Designing a minibinder for a mushroom lectin domain

How does a small helical protein grip a surface where nonpolar side chains lie among charges and exposed backbone? That is the problem posed by this site on the ricin B lectin domain-containing protein of Agaricus bisporus, whose strands offer valine and leucine while the neighbouring loops bring proline, glycine and acidic residues.

Target sequence: MAEQNQIITTGVWKISTGNLWLRVVDKTILLSPTEGGGDHFSMWRLDYNDAEHGNSYIITNVATGINAWAAPPKRILVEAGEATKWEITPTGNGLQHIQWPNENHYWTGGVPIPGPIVLEGLTGQPTQLWKFKWVGDF

Starting minibinder, 69 residues: SREKMKKIILNFIKYVLDVLAERYGLSDKEVEKVWKKFLKWFKENMANKLDSDKIVDESVKTIKDFANQ

Structure prediction before any mutation:
């Protein structure tokens, strides 16, 4: 029986697309060529707690303690603000979409790489497909 | 190779500086000065390191420090 869907539980994760890893620099989410080390800027705390949508998560950078939130018009910022409840949904092969709830706005690797993560409509491009690697409880 | 990974890392750090420059309002001349200072630091401190994770982590910290001066 093929295992397709990873269950994203509350805890600390690293998040990647291809060989590139989500990392905070200042208030911006970039794609790093390395998984990251001990400074925790590449580590993300996921809090699953919104039964209303079933797949809703608050995503917080471990190093900064600040959540990722949707900023107009189509930006994602890691700075003080009201927490966005991101929908994380399986796409197959152990990969996930990260979506602004009820919007056609998905976490998307910027062009050029390693540019800031942006919110774009669903296109199916590889930088909209995210792999979650468990690090540990928090 | 190690040389290819260091080039990839340097390209990443150069982009990090561009992001910081926009946020801190650095002129093109200030960006060039920060980058030259970073490259000197990188040659002196990172040339013999093998751990790519540590190289990226230290380089991001250092370029941010230099850009914020």
């Amino acid at each position: 029986m093929a295992e397709q869907n990873q269950i994203i539980t509350t805890g600390v994760w690293k998040i990647s697309t291809g060989n590139l890893w989500l990392r905070v620099v200042d208030k911006t989410i970039l794609l790093s060529p390395t998984e990251g080390g001990g400074d925790h800027f590449s580590m993300w705390r996921l809090d699953y707690n919104d039964a209303e949508h079933g797949n809703s998560y608050i995503i917080t950078n471990v190093a900064t303690g600040i959540n990722a939130w949707a900023a107009p018009p189509k930006r994602i910022l890691v700075e003080a603000g009201e927490a966005t409840k991101w929908e994380i949904t399986p796409t197959g092969n152990g990969l996930q979409h990260i979506q602004w709830p009820n919007e056609n706005h998905y976490w998307t690797g910027g062009v050029p790489i390693p540019g800031p993560i942006v919110l774009e409509g669903l296109t199916g491009q590889p930088t909209q497909l995210w792999k979650f690697k468990w690090v540990g409880d928090f | 190779s190690r040389e290819k990974m260091k080039k990839i890392i340097l390209n990443f750090i150069k982009y990090v500086l561009d992001v910081l420059a926009e946020r801190y309002g650095l002129s093109d001349k200030e960006v060039e000065k920060v980058w030259k200072k970073f490259l000197k630091w990188f040659k002196e401190n990172m040339a013999n390191k093998l751990d790519s994770d540590k190289i990226v982590d230290e380089s991001v910290k250092t370029i941010k420090d230099f850009a914020n001066q």

All structures and binding outcomes here are computed predictions, not measurements.

At the start, the binder's first helix lays Phe12 against target residues Leu30 to Pro33 and Pro114, and Tyr15 against Leu30 and the loop from Pro114 to Pro116. From its third helix, Asp53 and Asp57 hydrogen bond to the target backbone between Glu35 and Gly37. Binder Arg23 and Lys64 both form salt bridges with target Asp26. Each variant is made from, and compared with, the best design so far, called the parent sequence.

How would you describe the impact of V16I+D53E on binding?

Prediction: Negative, most likely, so the parent sequence stays. Binder Ile16 reaches target Leu30 as well as Val25, and Glu53 keeps the hydrogen bonds to the target's Glu35 and Gly36 backbone. However, binder Asp57 lets go of target Gly37 and Asp39, and binder Val60 leaves Val25. The larger side chains may fit at their neighbours' expense.

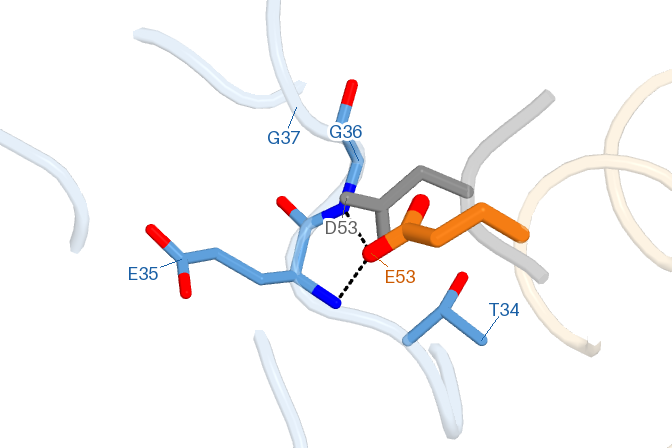
D53E beside target Thr34 to Gly37, with the old side chain gray, the new one orange and target residues blue. Dashes in these pictures mark polar contacts in a single prediction; the text goes by what most predictions agree on, which may be fewer bonds.

Does the F12I+K64L variant gain or lose affinity for the target?

Prediction: It loses a great deal of affinity and is dropped. No reliable bound arrangement emerges. A branched side chain replaces the binder's ring along target Leu30 to Pro33, and leucine cannot form the salt bridge to target Asp26. Either loss could matter.

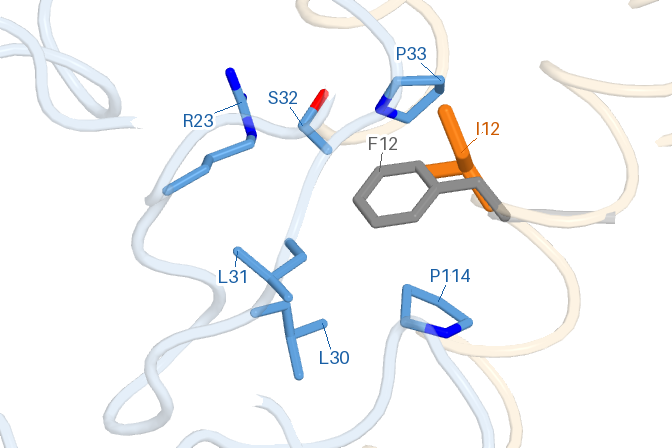
F12I laid onto the parent's pose, with target Arg23, Leu30 to Pro33 and Pro114.

Does F12V+R23Q bring about stronger binding than that of the parent sequence?

Prediction: No, binding weakens sharply, and the binder's placement becomes uncertain. Valine presumably covers much less of the target strand than Phe12 does, while glutamine lacks the charge that pairs binder Arg23 with target Asp26.

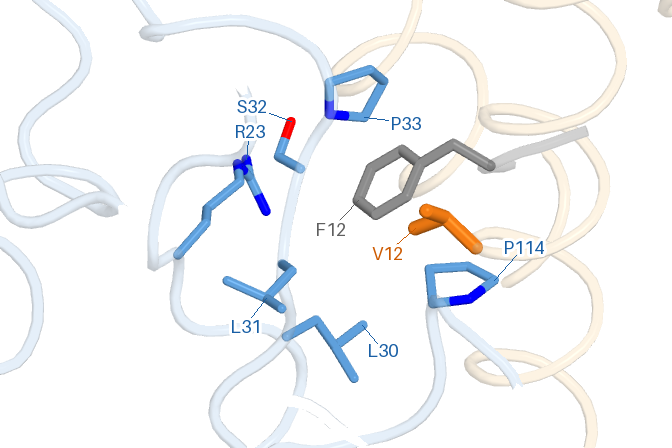
F12V near target Arg23, Leu30 to Pro33 and Pro114.

True or false: would F12S+Y15L boost the binder's affinity?

Prediction: False; affinity falls steeply, with no dependable complex to inspect. Both binder rings that meet target Leu30 and Pro114 disappear together, and a small, polar serine is probably a poor cover for this nonpolar patch.

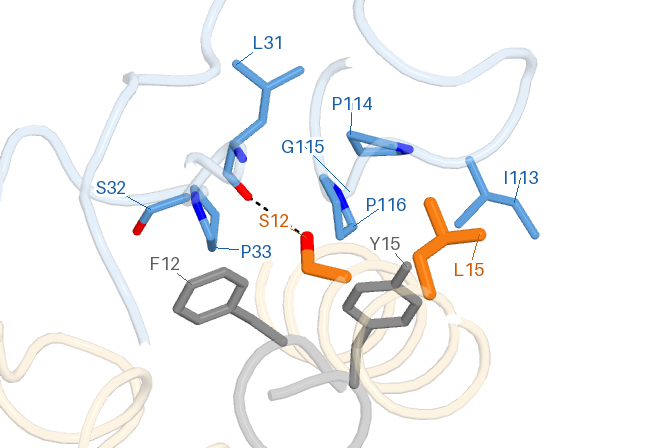
F12S and Y15L with target Leu31 to Pro33 and Ile113 to Pro116.

Gain, loss or no change from L20R+K64D?

Prediction: Loss. Binder Arg20 adds a salt bridge to target Asp26 where leucine merely rests against it, but Asp64 gives up the lysine's bridge to that same residue. Binder Asp57 also loses its links to target Arg23, Gly37 and Asp39. New packing by binder Ile9 and Val19 apparently cannot compensate.

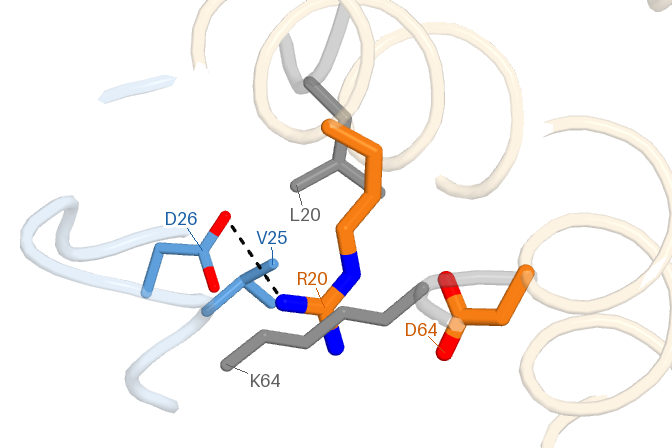
L20R and K64D beside target Val25 and Asp26.

How does V19A+V60D alter the way the binder recognises the target?

Prediction: Recognition worsens greatly, leaving no well-defined docking. In the parent, binder Val19 contacts target Leu30 and Val60 contacts target Val25. Alanine shortens one side chain, and aspartate would put a charge against a nonpolar surface, where shedding its water is likely to be costly.

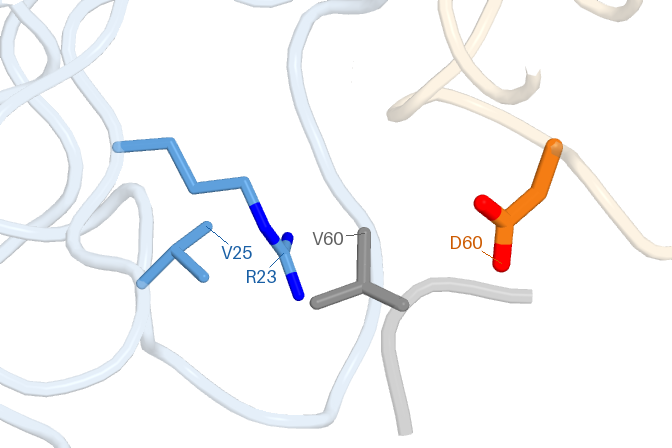
V60D laid onto the parent's pose, with target Arg23 and Val25.

What impact would you expect I9W+D53E to have on binding?

Prediction: Strongly negative, most likely, and the binder finds no convincing position. Its Ile9 only grazes target Pro33 in the parent. Since Glu53 keeps its hydrogen bonds to the target loop when paired with V16I, suspicion falls on the bulky tryptophan, although that change is not tested alone.

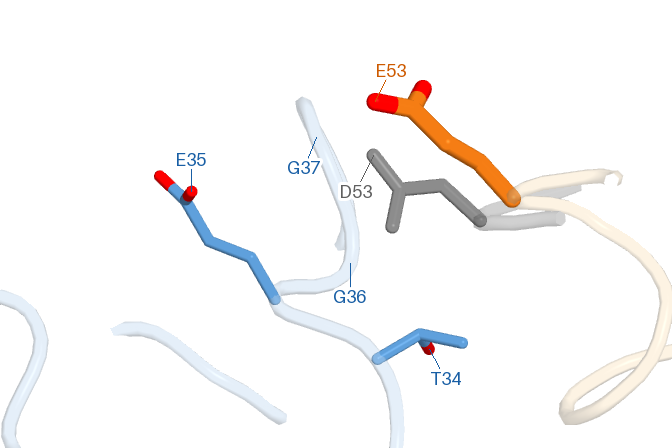
D53E with target Thr34, Glu35, Gly36 and Gly37.

Compared with the parent sequence, does N11K+Y15Q gain or lose affinity?

Prediction: It gains affinity, and both changes are carried forward. Binder Gln15 keeps only target Pro114 from the tyrosine's wider footprint, and binder Phe12 no longer reaches that proline. Position 11 has no lasting target contact as either asparagine or lysine. The contacts do not explain this gain, though both new residues generally suit helices well.

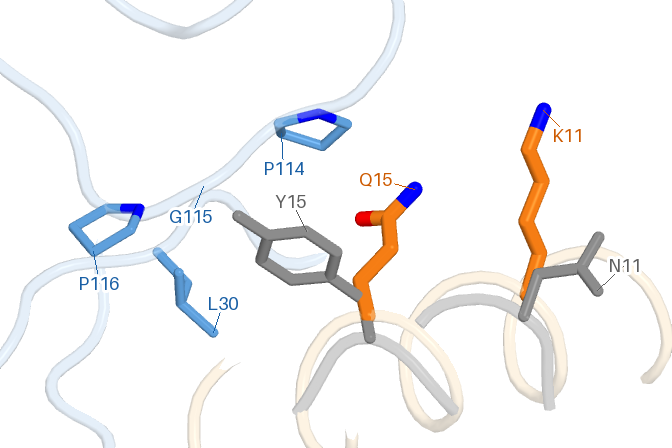
Y15Q and N11K with target Leu30 and Pro114 to Pro116.

Does F12L+V60A make this new parent bind more strongly?

Prediction: No, binding becomes far weaker, and no trustworthy complex forms. The parent's Phe12 lies against target Arg23 and Leu30 to Pro33. Leucine is nonpolar too but lacks the flat face, and alanine trims the binder's third helix, so packing may suffer in both places.

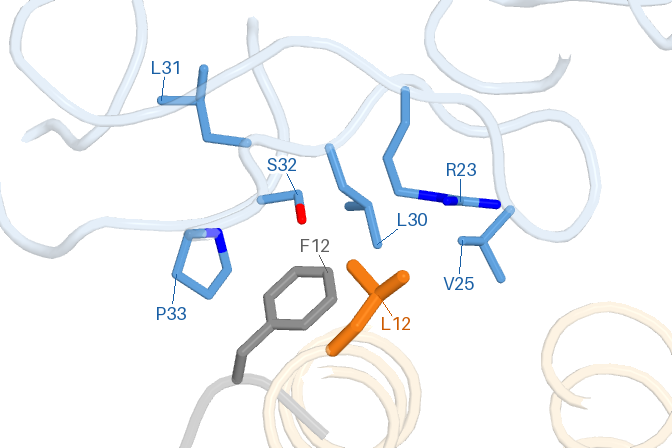
F12L among target Arg23, Val25 and Leu30 to Pro33.

Is it true or false that F12W+S52A would raise affinity?

Prediction: False; affinity goes down and the parent stays. Binder Trp12 keeps the phenylalanine's partners, reaches target Pro114 and hydrogen bonds to the backbone of target Leu31. Position 52 only brushes target Thr34 before and after. Binder Val16 loses target Val25, suggesting that the larger ring disturbs packing a turn further along the helix.

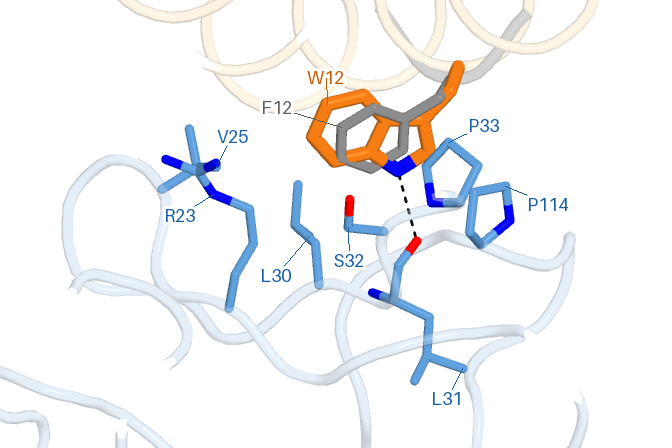
F12W among target Arg23, Val25, Leu30 to Pro33 and Pro114.

Gain, loss or no change from I13L+L20M?

Prediction: Gain, and this variant becomes the parent sequence. Binder Met20 rests on target Asp26 as leucine does, while position 13 stays out of steady contact. Elsewhere, binder Gln15 gains a hydrogen bond to the target's Gly115 backbone and Val19 meets target Val25, while binder Val60 and Arg23 lose their packing on target Val25 and Lys27, respectively. The first helix may sit more favorably, through either change or both.

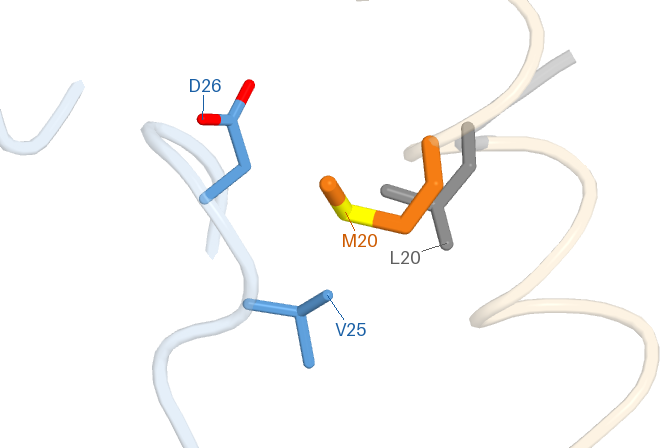
L20M beside target Val25 and Asp26.

How does F12Y+K64E alter recognition of the target?

Prediction: Recognition worsens. Binder Tyr12 still covers target Leu30 to Pro33 but loses target Arg23, whose salt bridge with binder Asp57 also breaks. The parent's Lys64 only skims target Val25 and Asp26, and Glu64 makes no steady contact. The added hydroxyl may fit poorly, or Asp26 may repel the new acid.

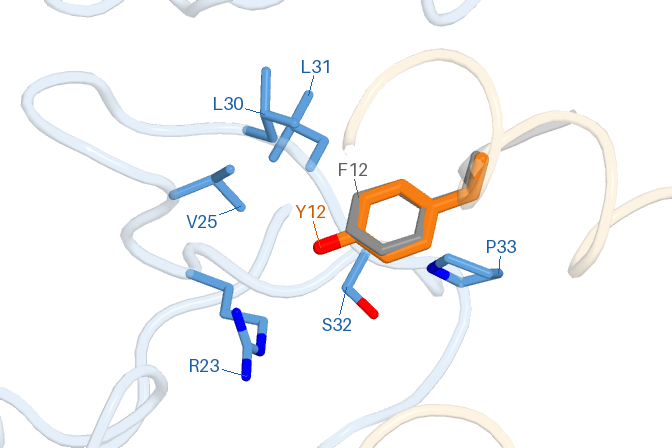
F12Y among target Arg23, Val25 and Leu30 to Pro33.

How would you describe the effect of F12L+K64E on binding?

Prediction: Very negative, most likely, with no secure placement on the target. This variant differs from the previous one only at binder position 12, so tyrosine serves better than leucine here. A reasonable inference is that target Leu30 to Pro33 prefers a broad aromatic face.

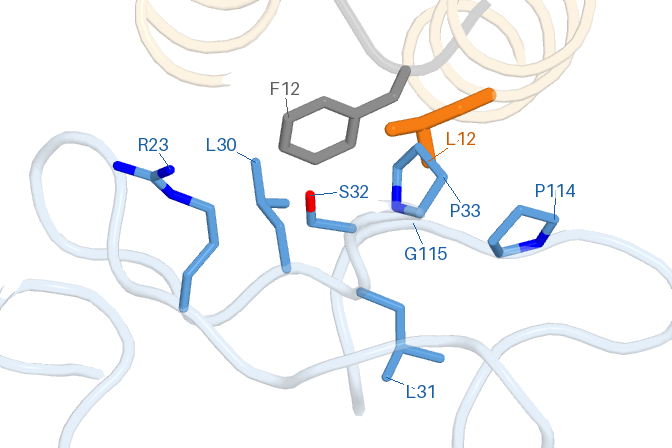
F12L with target Arg23, Leu30 to Pro33, Pro114 and Gly115.

Does V56Y+V60W gain or lose affinity relative to the parent sequence?

Prediction: It loses affinity heavily, and the bound geometry is unresolved. In the parent, Val56 sits against target Thr34 and Val60 lightly touches target Arg23. Two large rings on successive turns of the third helix probably need more room than this surface allows.

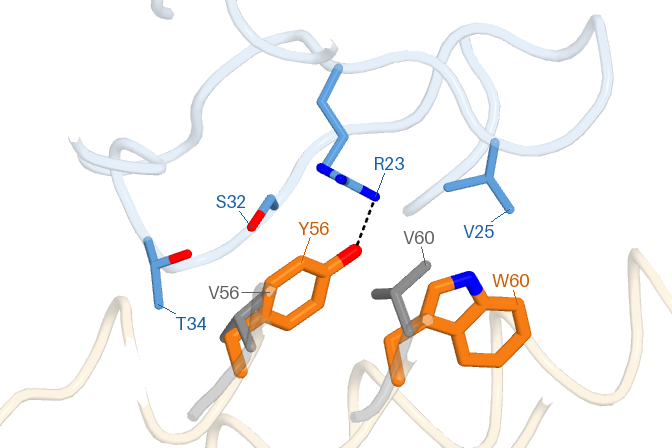
V56Y and V60W with target Arg23, Val25, Ser32 and Thr34.

Does I9L+F12Q bring about stronger binding?

Prediction: No, binding weakens greatly, and no clear binding mode remains. Binder Ile9 is at the fringe of target Pro33 and Thr34, and leucine is chemically similar. Trading the Phe12 ring for a flexible, polar amide is the likelier cause, though the two changes are not separated.

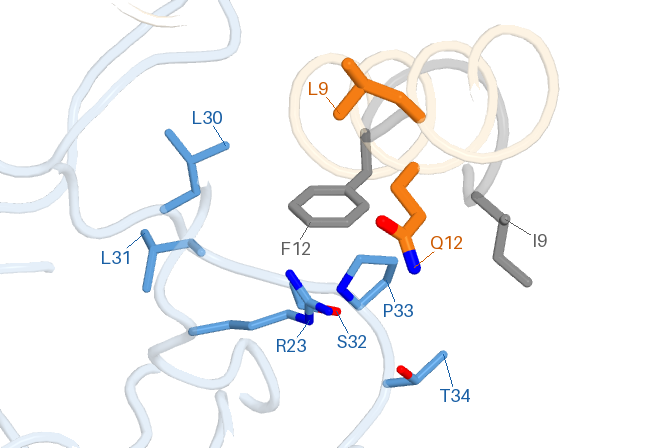
F12Q and I9L with target Arg23 and Leu30 to Thr34.

True or false: would K43E+D57A boost affinity for the target?

Prediction: True, affinity goes up, and both changes are kept. Binder Asp57 forms a salt bridge with target Arg23 but also lies near the like charge of target Asp39. Ala57 hardly reaches either, so relief from repulsion may outweigh the lost bridge. Position 43, on the binder's second helix, has no steady target contact either way, yet an indirect contribution cannot be excluded.

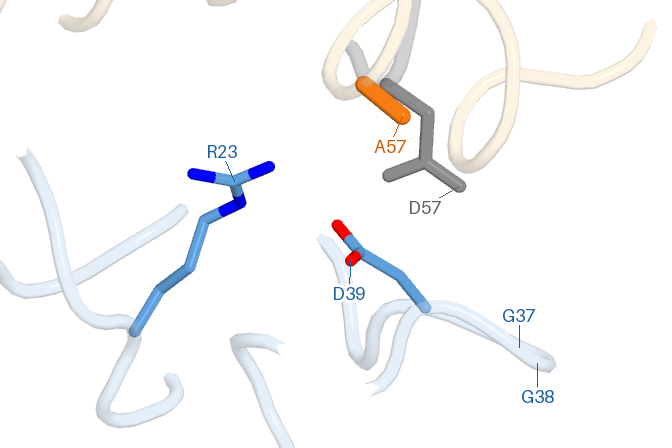
D57A beside target Arg23 and Gly37 to Asp39.

Gain, loss or no change from F12W+Q15Y?

Prediction: A large loss, with no credible docked structure. Tyrosine replaces the binder glutamine that hydrogen bonds to target Gly115, and tryptophan enlarges the ring over target Leu30 to Pro33. Each appears separately in an earlier docked design, where it reaches target Pro114, so together they may crowd that spot.

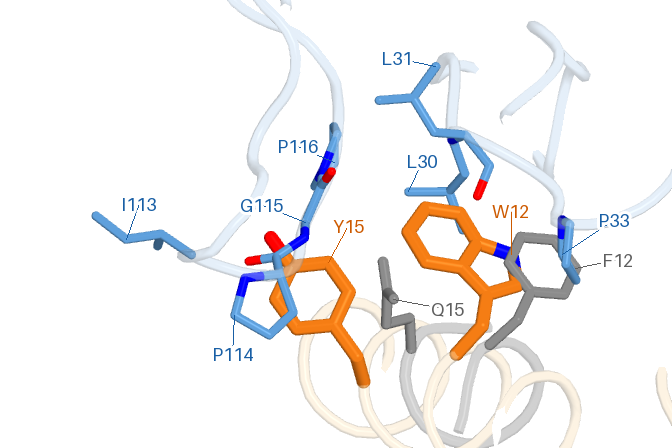
F12W and Q15Y laid onto the parent's pose, with target Leu30, Leu31, Pro33 and Ile113 to Pro116.

How does M20V+V56Q alter the way the binder recognises the target?

Prediction: Recognition becomes much worse, and the parent stays. Binder Gln56 keeps the valine's contact with target Thr34 and adds hydrogen bonds to Ser32 and Thr34, while binder Lys64 regains its bridge to target Asp26. But Val20 scarcely reaches Asp26, and along the first helix Gln15 loses its bond to target Gly115, Val19 leaves target Val25 and Arg23 loses its packing on Asp26. The new polar contacts seem unable to repay a loosened helix.

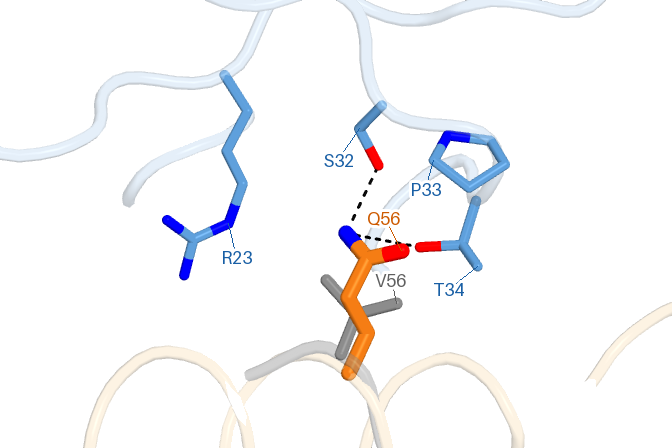
V56Q with target Arg23 and Ser32 to Thr34.

The best design overall carries N11K+I13L+Y15Q+L20M+K43E+D57A. It is predicted to bind far better than the start, with a confidently modelled interface.

Its sequence is: SREKMKKIILKFLKQVLDVMAERYGLSDKEVEKVWKKFLKWFEENMANKLDSDKIVAESVKTIKDFANQ

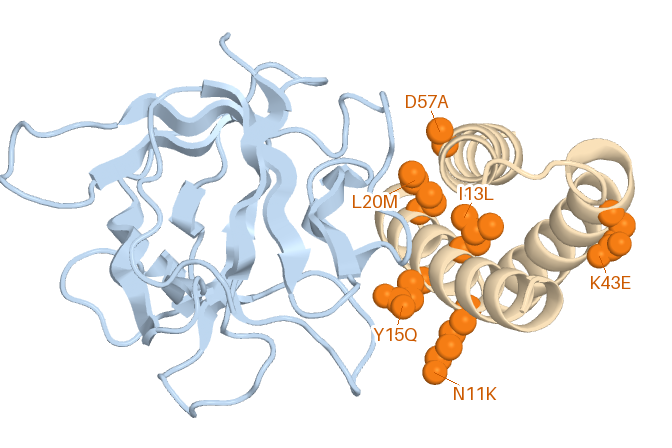
The final complex, with the target pale blue, the binder pale orange and side chains that differ from the start as orange spheres.

What, then, does this target want? The predictions favor phenylalanine at binder position 12, lying along target Leu30 to Pro33. Every replacement fares worse, though always alongside a second change, and only aromatic ones ever retain a defined complex. Around it they favor nonpolar Ile8, Val16 and Val19 against target Pro33, Val25 and Leu30, glutamine at 15 for the target's Gly115 backbone, and a long Met20 with a positive Arg23 at target Asp26.

On the binder's third helix, the predictions favor Asp53 for hydrogen bonds to the target loop from Thr34 to Gly37, compact valines at 56 and 60, and a small, neutral residue at 57 near target Asp39. As far as paired changes can show, they argue against losing the ring at 12, combining Trp12 with Tyr15, placing bulky rings at 9, 56 and 60, and introducing acids at 60 or 64.